# Fitting a minibinder to the helices and loops of an imine deaminase

The reactive intermediate/imine deaminase from Actinomycetes has a single tryptophan in the sequence studied here, and it sits in the binding site. That site also takes in a helix bearing glutamates, alanines and a glycine, along with several loops. Every structure and binding outcome below is computed rather than measured.

Target sequence: MSFTTITTRSAPSPAGAYSQGRRIGPFLQICGQIATDPATGAPLEADAAGQTRRVLEQLEAILGADGAGWDDVLMVRVYLASDDDFDAMDAAYRSVLAEPFPPRTTVTAGLAPGALIEVDALAVHT

Starting binder, 79 residues: GKIKVEYGNLEIHINFLFDPNGQLKRASGHVKDILEEEPVALRVLFVQENGELVLAKTDEVEKEVIAYIKRQIEEVLAQ

Computed backbone of the complex, before any changes:
Amino acid sequence: MSFTTITTRSAPSPAGAYSQGRRIGPFLQICGQIATDPATGAPLEADAAGQTRRVLEQLEAILGADGAGWDDVLMVRVYLASDDDFDAMDAAYRSVLAEPFPPRTTVTAGLAPGALIEVDALAVHT
Amino acid sequence: GKIKVEYGNLEIHINFLFDPNGQLKRASGHVKDILEEEPVALRVLFVQENGELVLAKTDEVEKEVIAYIKRQIEEVLAQ
């Protein structure tokens, strides 16, 4: 088995030494997505709800670039700059995904300037 | 669900997300030109609003390809 790099113009270009997605066999790992402009670092959305929807759309684009969808997602990790944003994030998340929801872990963490939320995902091609 | 369709040199993967009632929530098309050495997927996103299939977002994809994707989605929904 060998690794395949996944690339799409519908998600921000990497701002550092990482790939948008990487697959080996059926396993697709997507990098942490944030809603900032990769060229300027400026936030693309003003609040946590907007940033959540944008980040999830970026994840969806990377999934689709590898022929996967939300039904293939095994695990989602959400990183919040502040736990005050949990309810806004969760509501926006529900507006994009559908039941049954994949397992999710949500924690607080120091994020890049302007980012209120960061999300990564692991998918398994079925 | 998902389907793979072709339009000329374009390979198109369409992913469907249905809610628990079986209604379509999102359908995302991902378009690659198979003749390119390093093809990059372009996105065409449809959502269901008030019973209608609405184009929500698109990268630079030609109108006839967008229309083709919409028809493929409609055919799946008719089943």

The binder lays its strands across the site. Its Leu17 rests against the target's Trp70, Leu97 and Ala98, and its Lys25 hydrogen bonds to the target backbone nearby. Binder Lys2, Arg26 and Lys57 form salt bridges with target Asp72, Glu60 and Glu57, respectively.

Each trial makes one or two substitutions in the baseline, the best binder so far, and is compared with it.

## Around the target's Glu60

Consider arginine 26 to lysine with alanine 41 to proline. Does the pair raise, lower, or preserve binding?

Prediction: It lowers it sharply, and no reliable bound arrangement emerges. In the baseline, Arg26 pairs with target Glu60, while Ala41, in a loop, touches target Ala65 and hydrogen bonds through its backbone to Thr8. Proline lacks a backbone amide hydrogen and may upset that loop, but the substitutions are not separated here.

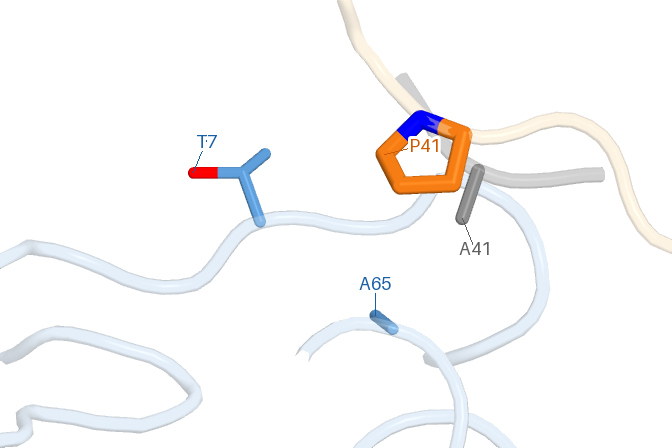
Alanine 41 to proline near target Thr7 and Ala65, with the old side chain gray, the new one orange and target residues blue. The close-ups each come from a single predicted structure, whose polar contacts are dashed; the description keeps to bonds found in a majority of the models.

Does arginine 43 to methionine strengthen or weaken the complex?

Prediction: It strengthens it greatly, and Met43 joins the baseline. On the fourth strand, Arg43 touches target Ser10 and hydrogen bonds to the backbone of Glu57. Met43 instead lies against target Glu60 and Ala61, its own backbone bonding to Ser10. A flexible, nonpolar chain probably suits this helix surface better, despite the acidic neighbourhood.

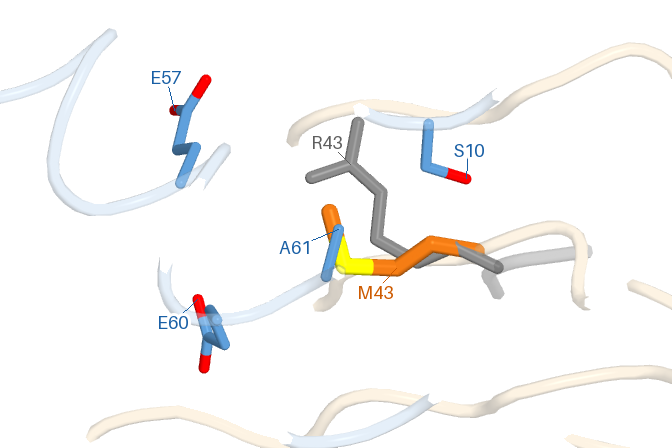
Arginine 43 to methionine, with target Ser10, Glu57, Glu60 and Ala61.

What is the binding outcome of serine 28 to asparagine?

Prediction: Badly impaired binding. Both residues touch target Glu60 from the third strand, and asparagine adds a hydrogen bond to its backbone. However, binder Met43 loses its bond to target Ser10, and binder Lys25 its packing against Ser95 and Val96. The larger side chain may shift how the sheet sits.

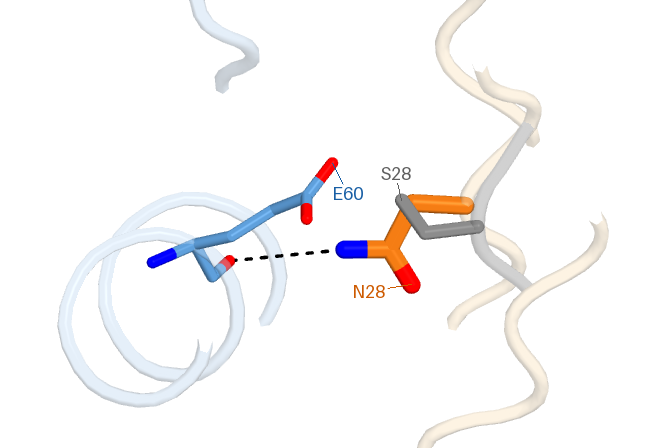
Serine 28 to asparagine beside target Glu60.

## The Trp70 patch and the neighbouring helix

Would leucine 17 to phenylalanine with serine 28 to glycine leave the design binding any differently?

Prediction: Yes, far more weakly. Leu17 normally covers the target's Trp70 patch and Ser28 meets Glu60, but this variant cannot be placed with confidence. Either the added bulk or glycine's flexibility within a strand could be responsible.

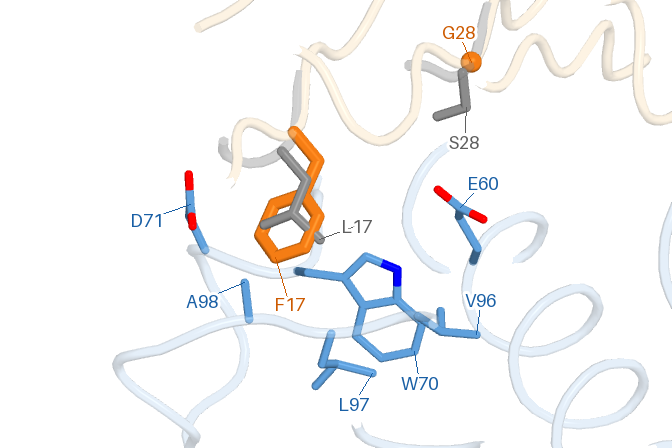
Leucine 17 to phenylalanine and serine 28 to glycine, with target Glu60, Trp70, Leu97 and Ala98.

Does the binder bind better with leucine 45 to phenylalanine?

Prediction: No, much worse. Leu45, on the fourth strand, leans on target Glu57, whereas the phenylalanine variant yields no dependable complex. A rigid ring may be too large for the space against the helix.

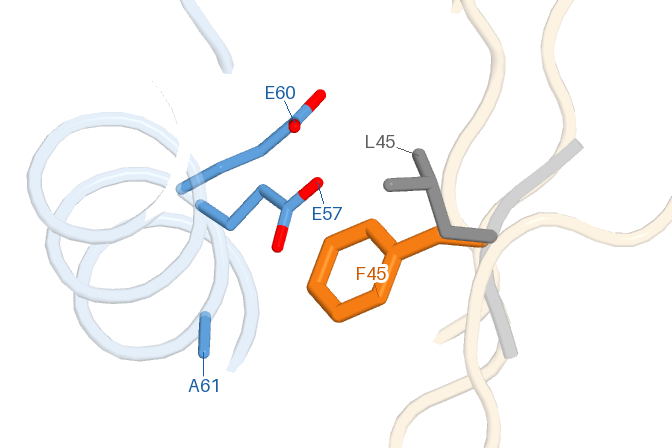
Leucine 45 to phenylalanine, facing target Glu57, Glu60 and Ala61.

Consider leucine 17 to phenylalanine alone. Does it raise, lower, or preserve binding?

Prediction: It roughly preserves it, and the baseline keeps leucine. The ring still meets target Trp70, Leu97 and Ala98 and also reaches Asp71, while binder Lys25 and Arg26 give up some packing. This points to Gly28, alone or in combination, as the trouble in the earlier pair.

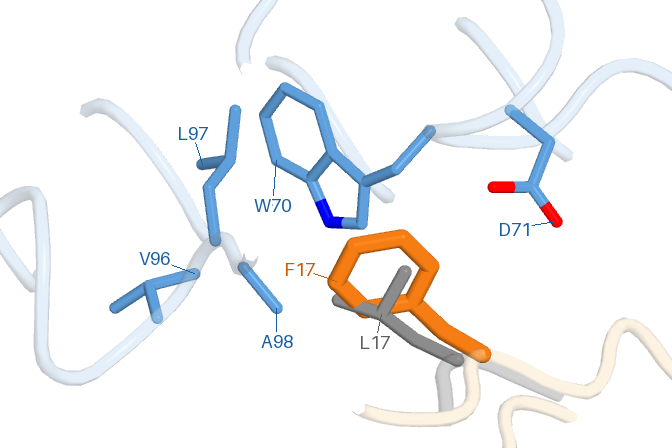
Leucine 17 to phenylalanine among target Trp70, Asp71, Leu97 and Ala98.

Does leucine 17 to isoleucine with histidine 30 to methionine strengthen or weaken the complex?

Prediction: It weakens it greatly. On the third strand, Met30 extends histidine's contact with target Gly64 to Ala61 and Ala65. But Ile17 loses target Leu97, and binder Pro20 leaves target Glu99. Isoleucine branches closer to the backbone and may fit the patch poorly, though either substitution could carry the cost.

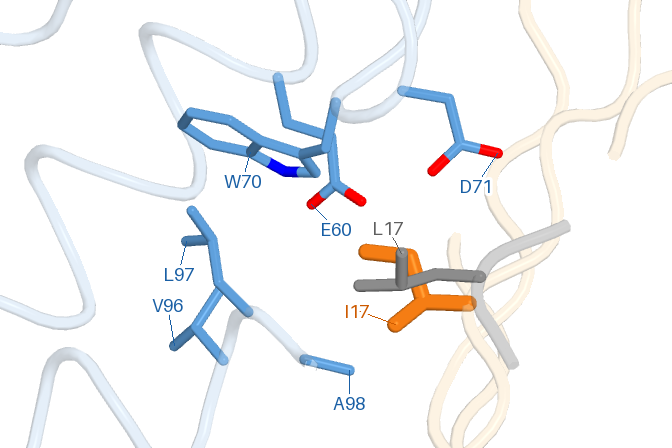
Leucine 17 to isoleucine, with target Trp70, Val96, Leu97 and Ala98.

How does binding fare with leucine 17 to isoleucine and histidine 30 to tyrosine?

Prediction: It is severely impaired. Tyr30 covers target Ala61, Gly64 and Ala65 and bonds to the Glu60 backbone, yet Ile17 only grazes Glu60, Trp70 and Val96. Isoleucine is the shared suspect, but both trials also remove His30. Extra contact at one position does not guarantee a better interface.

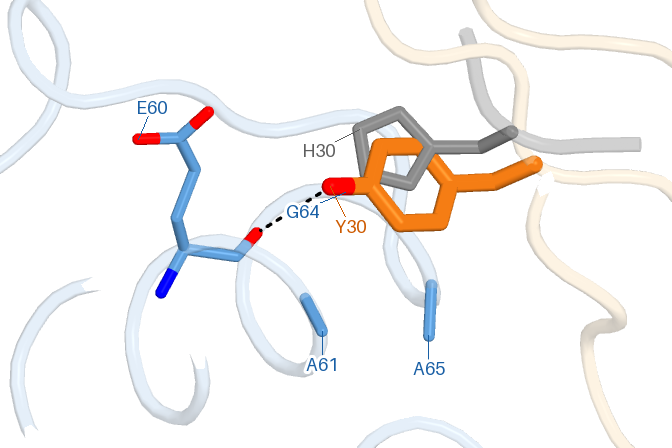
Histidine 30 to tyrosine over target Glu60, Ala61, Gly64 and Ala65.

## From the target's Glu57 to its Ala98 loop

Would histidine 13 to phenylalanine with lysine 57 to arginine change binding?

Prediction: Yes, the design binds more strongly, and both substitutions enter the baseline. His13, on the second strand, has no stable contact going into this trial, whereas Phe13 lies on target Gly64 and Gly67. Glycines leave the backbone exposed, a plausible seat for a flat ring. Binder Arg57 keeps the salt bridge to target Glu57 and adds a hydrogen bond to the Ser10 backbone. Either could supply the gain.

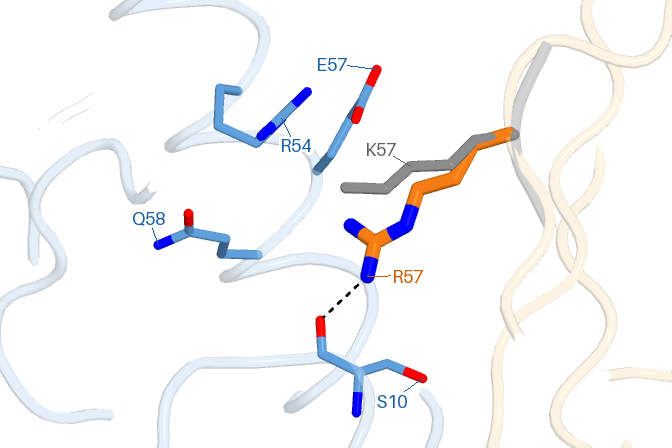
Lysine 57 to arginine near target Ser10, Arg54, Glu57 and Gln58.

Does the binder bind better with phenylalanine 18 to isoleucine and aspartate 19 to tryptophan?

Prediction: No, worse. Both original residues merely brush target Ala98. Ile18 skims Ala98 and Glu99, Trp19 finds no lasting partner, and binder Arg26 loses its packing on target Glu60. These marginal contacts do not clearly explain the decline.

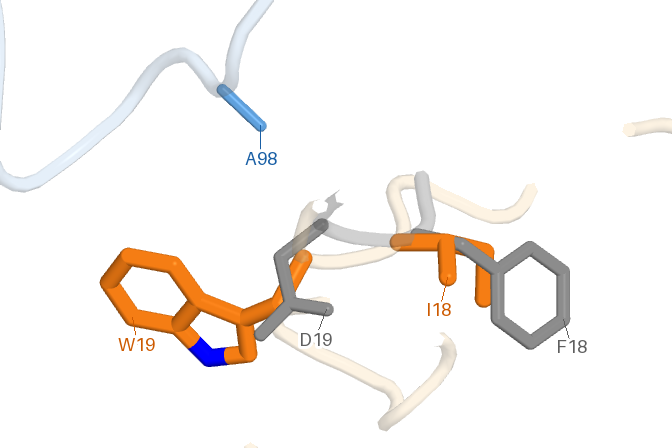
Phenylalanine 18 to isoleucine and aspartate 19 to tryptophan beside target Ala98.

Consider histidine 30 to asparagine with leucine 45 to alanine. Do they raise, lower, or preserve binding?

Prediction: They lower it steeply. His30 now touches target Ala61 and Gly64, but Asn30 reaches only the glycine, and Ala45 loses leucine's contact with target Glu57. Binder Phe13 also slips off Gly64. Together, the smaller side chains probably leave the helix poorly covered.

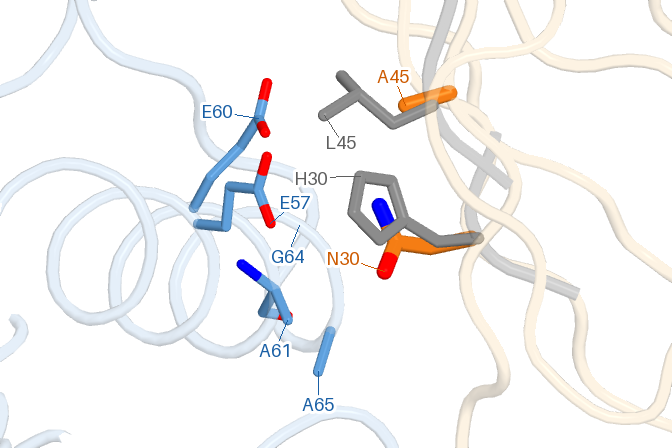
Histidine 30 to asparagine and leucine 45 to alanine, along target Glu57, Ala61 and Gly64.

Does lysine 25 to phenylalanine with histidine 30 to valine strengthen or weaken the complex?

Prediction: It weakens it greatly. Lys25 donates hydrogen bonds to the backbone of target Arg94 and Leu97, at a helix end where exposed carbonyls welcome a positive charge. Phe25 still touches Ser95 and Val96 but cannot make those bonds. Val30 trades target Ala61 for Ala65, so the lost bonds may be only part of the cause.

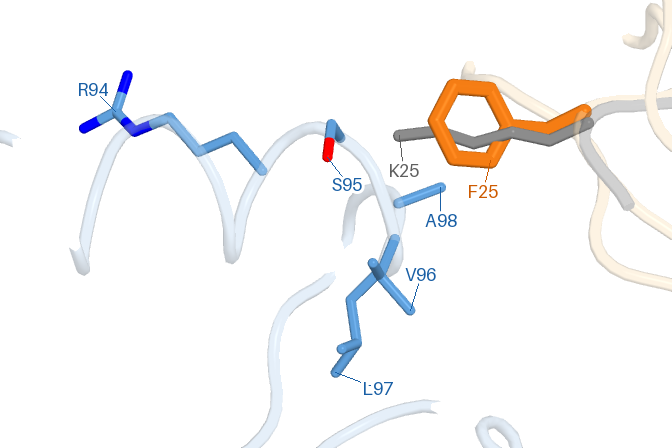
Lysine 25 to phenylalanine, with target Arg94, Ser95, Val96 and Leu97.

## The Arg9 loop, the glycine patch and the salt bridges

What is the binding outcome of leucine 42 to methionine with glutamate 52 to lysine?

Prediction: Improved binding, and both are carried forward. Met42, on the fourth strand, rests on target Arg9 as leucine does, and binder position 52 has no consistent contact in either form. The contacts leave the gain unexplained, although a more positive binder might suit this acidic site.

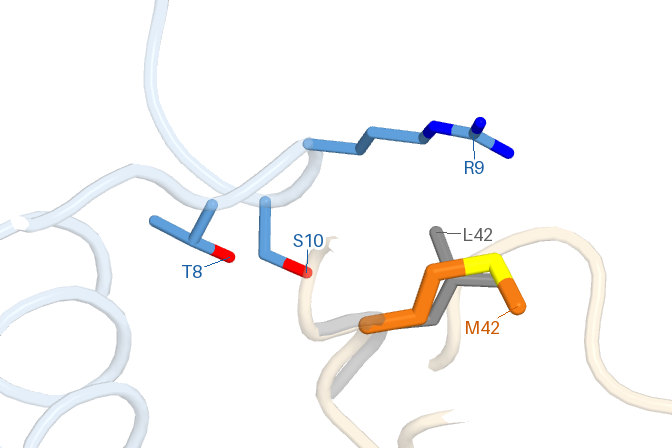
Leucine 42 to methionine beside target Thr8, Arg9 and Ser10.

Would phenylalanine 13 to histidine with tyrosine 68 to phenylalanine leave the design binding any differently?

Prediction: Yes, more weakly. Phe13 now spans target Gly64, Gly67 and Ala68, and His13 holds none of them steadily. The binder's own residue 68, in its helix, has no regular target contact before or after. Losing Phe13 is the likelier cause, though an effect within the binder remains possible.

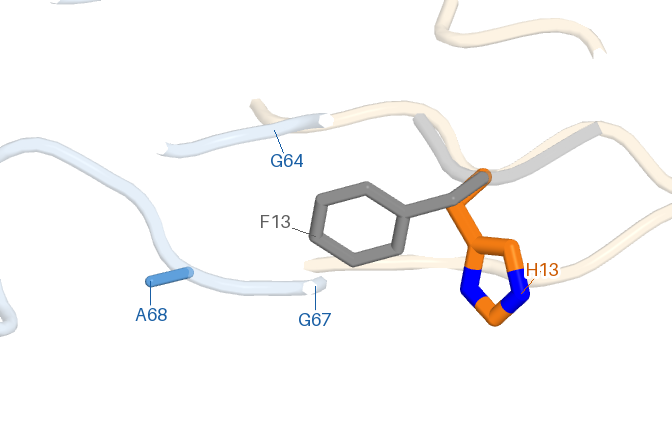
Phenylalanine 13 to histidine over target Gly64, Gly67 and Ala68.

Does the binder bind better with phenylalanine 13 to histidine and arginine 57 to phenylalanine?

Prediction: No, far worse, with no trustworthy placement on the target. Besides giving up Phe13, this variant cannot form the salt bridge that binder Arg57 makes with target Glu57. The steeper fall than in the previous trial suggests that Arg57 is useful, even close to the like charge of target Arg54.

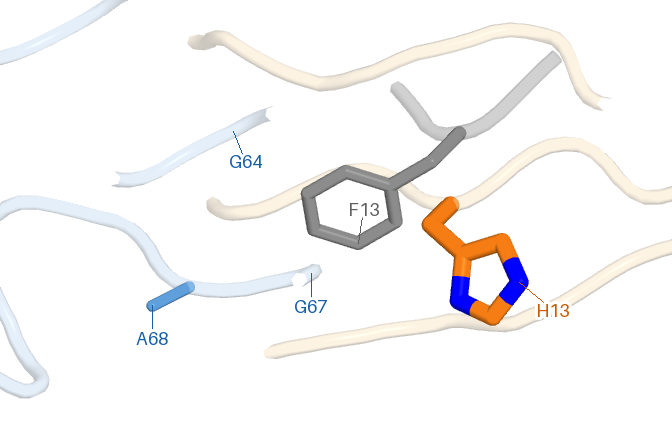
Phenylalanine 13 to histidine, with target Gly64, Gly67 and Ala68.

Consider arginine 26 to lysine alone. Does it raise, lower, or preserve binding?

Prediction: It lowers it. Lys26 keeps the salt bridge with target Glu60 but lacks arginine's packing against Glu60 and Val96, and binder Phe13 and Leu17 lose contacts too. Arginine's broad, flat tip seems to contribute shape as well as charge.

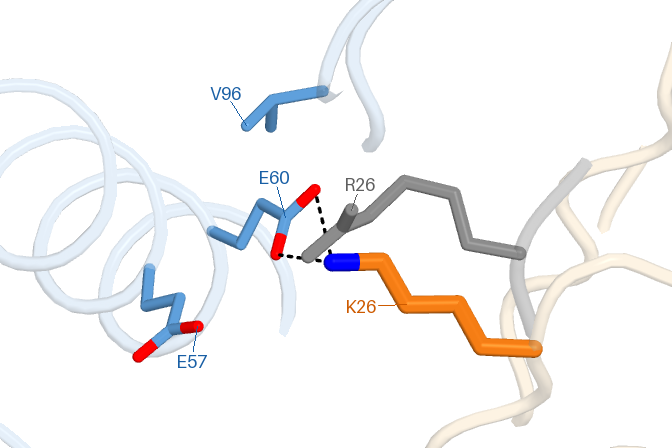
Arginine 26 to lysine near target Glu57, Glu60 and Val96.

Does phenylalanine 13 to tryptophan strengthen or weaken the complex?

Prediction: It weakens it. Trp13 fails to settle on target Gly64, Gly67 and Ala68, where phenylalanine lies. Aromatic character alone appears insufficient: tryptophan may be too large here, and histidine too polar.

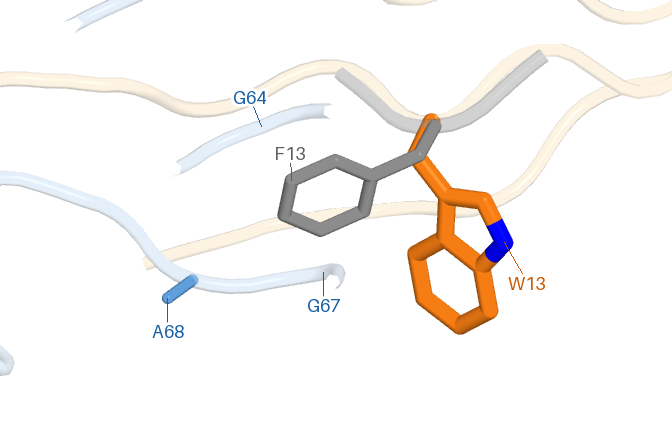
Phenylalanine 13 to tryptophan above target Gly64, Gly67 and Ala68.

## The whole interface

The best design carries histidine 13 to phenylalanine, leucine 42 to methionine, arginine 43 to methionine, glutamate 52 to lysine and lysine 57 to arginine. It is predicted to bind far better than the start, with a confidently modelled interface.

Final binder: GKIKVEYGNLEIFINFLFDPNGQLKRASGHVKDILEEEPVAMMVLFVQENGKLVLARTDEVEKEVIAYIKRQIEEVLAQ

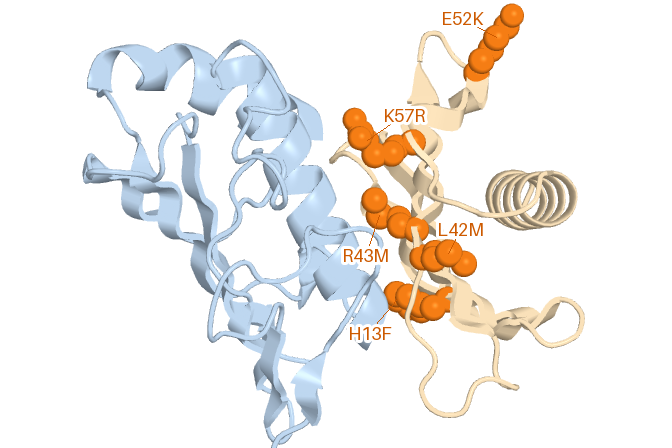
The final complex, with the target pale blue, the binder pale orange and side chains that differ from the start as orange spheres.

The predictions favor well-fitted nonpolar side chains along the target's Glu57 to Ala68 stretch. The clearest case is methionine at binder position 43, supported by phenylalanine at 13 and leucine at 45. Against target Trp70, position 17 takes leucine or phenylalanine about equally well.

They also favor positive charges with specific partners: binder Arg26 at Glu60, Arg57 at Glu57, and Lys25 at the backbone from Arg94 to Leu97, although the last two are tested only in paired substitutions. Met42 and Lys52 are likewise supported only as a pair. Ser28 is worth keeping, and probably His30, since every variant replacing it fares far worse, always alongside another substitution.

The predictions count against larger rings at binder positions 13 and 45, asparagine at 28 and lysine at 26, and less certainly against isoleucine at 17, glycine at 28 and proline at 41. They give little reason to chase a new hydrogen bond at the expense of packing elsewhere on the sheet.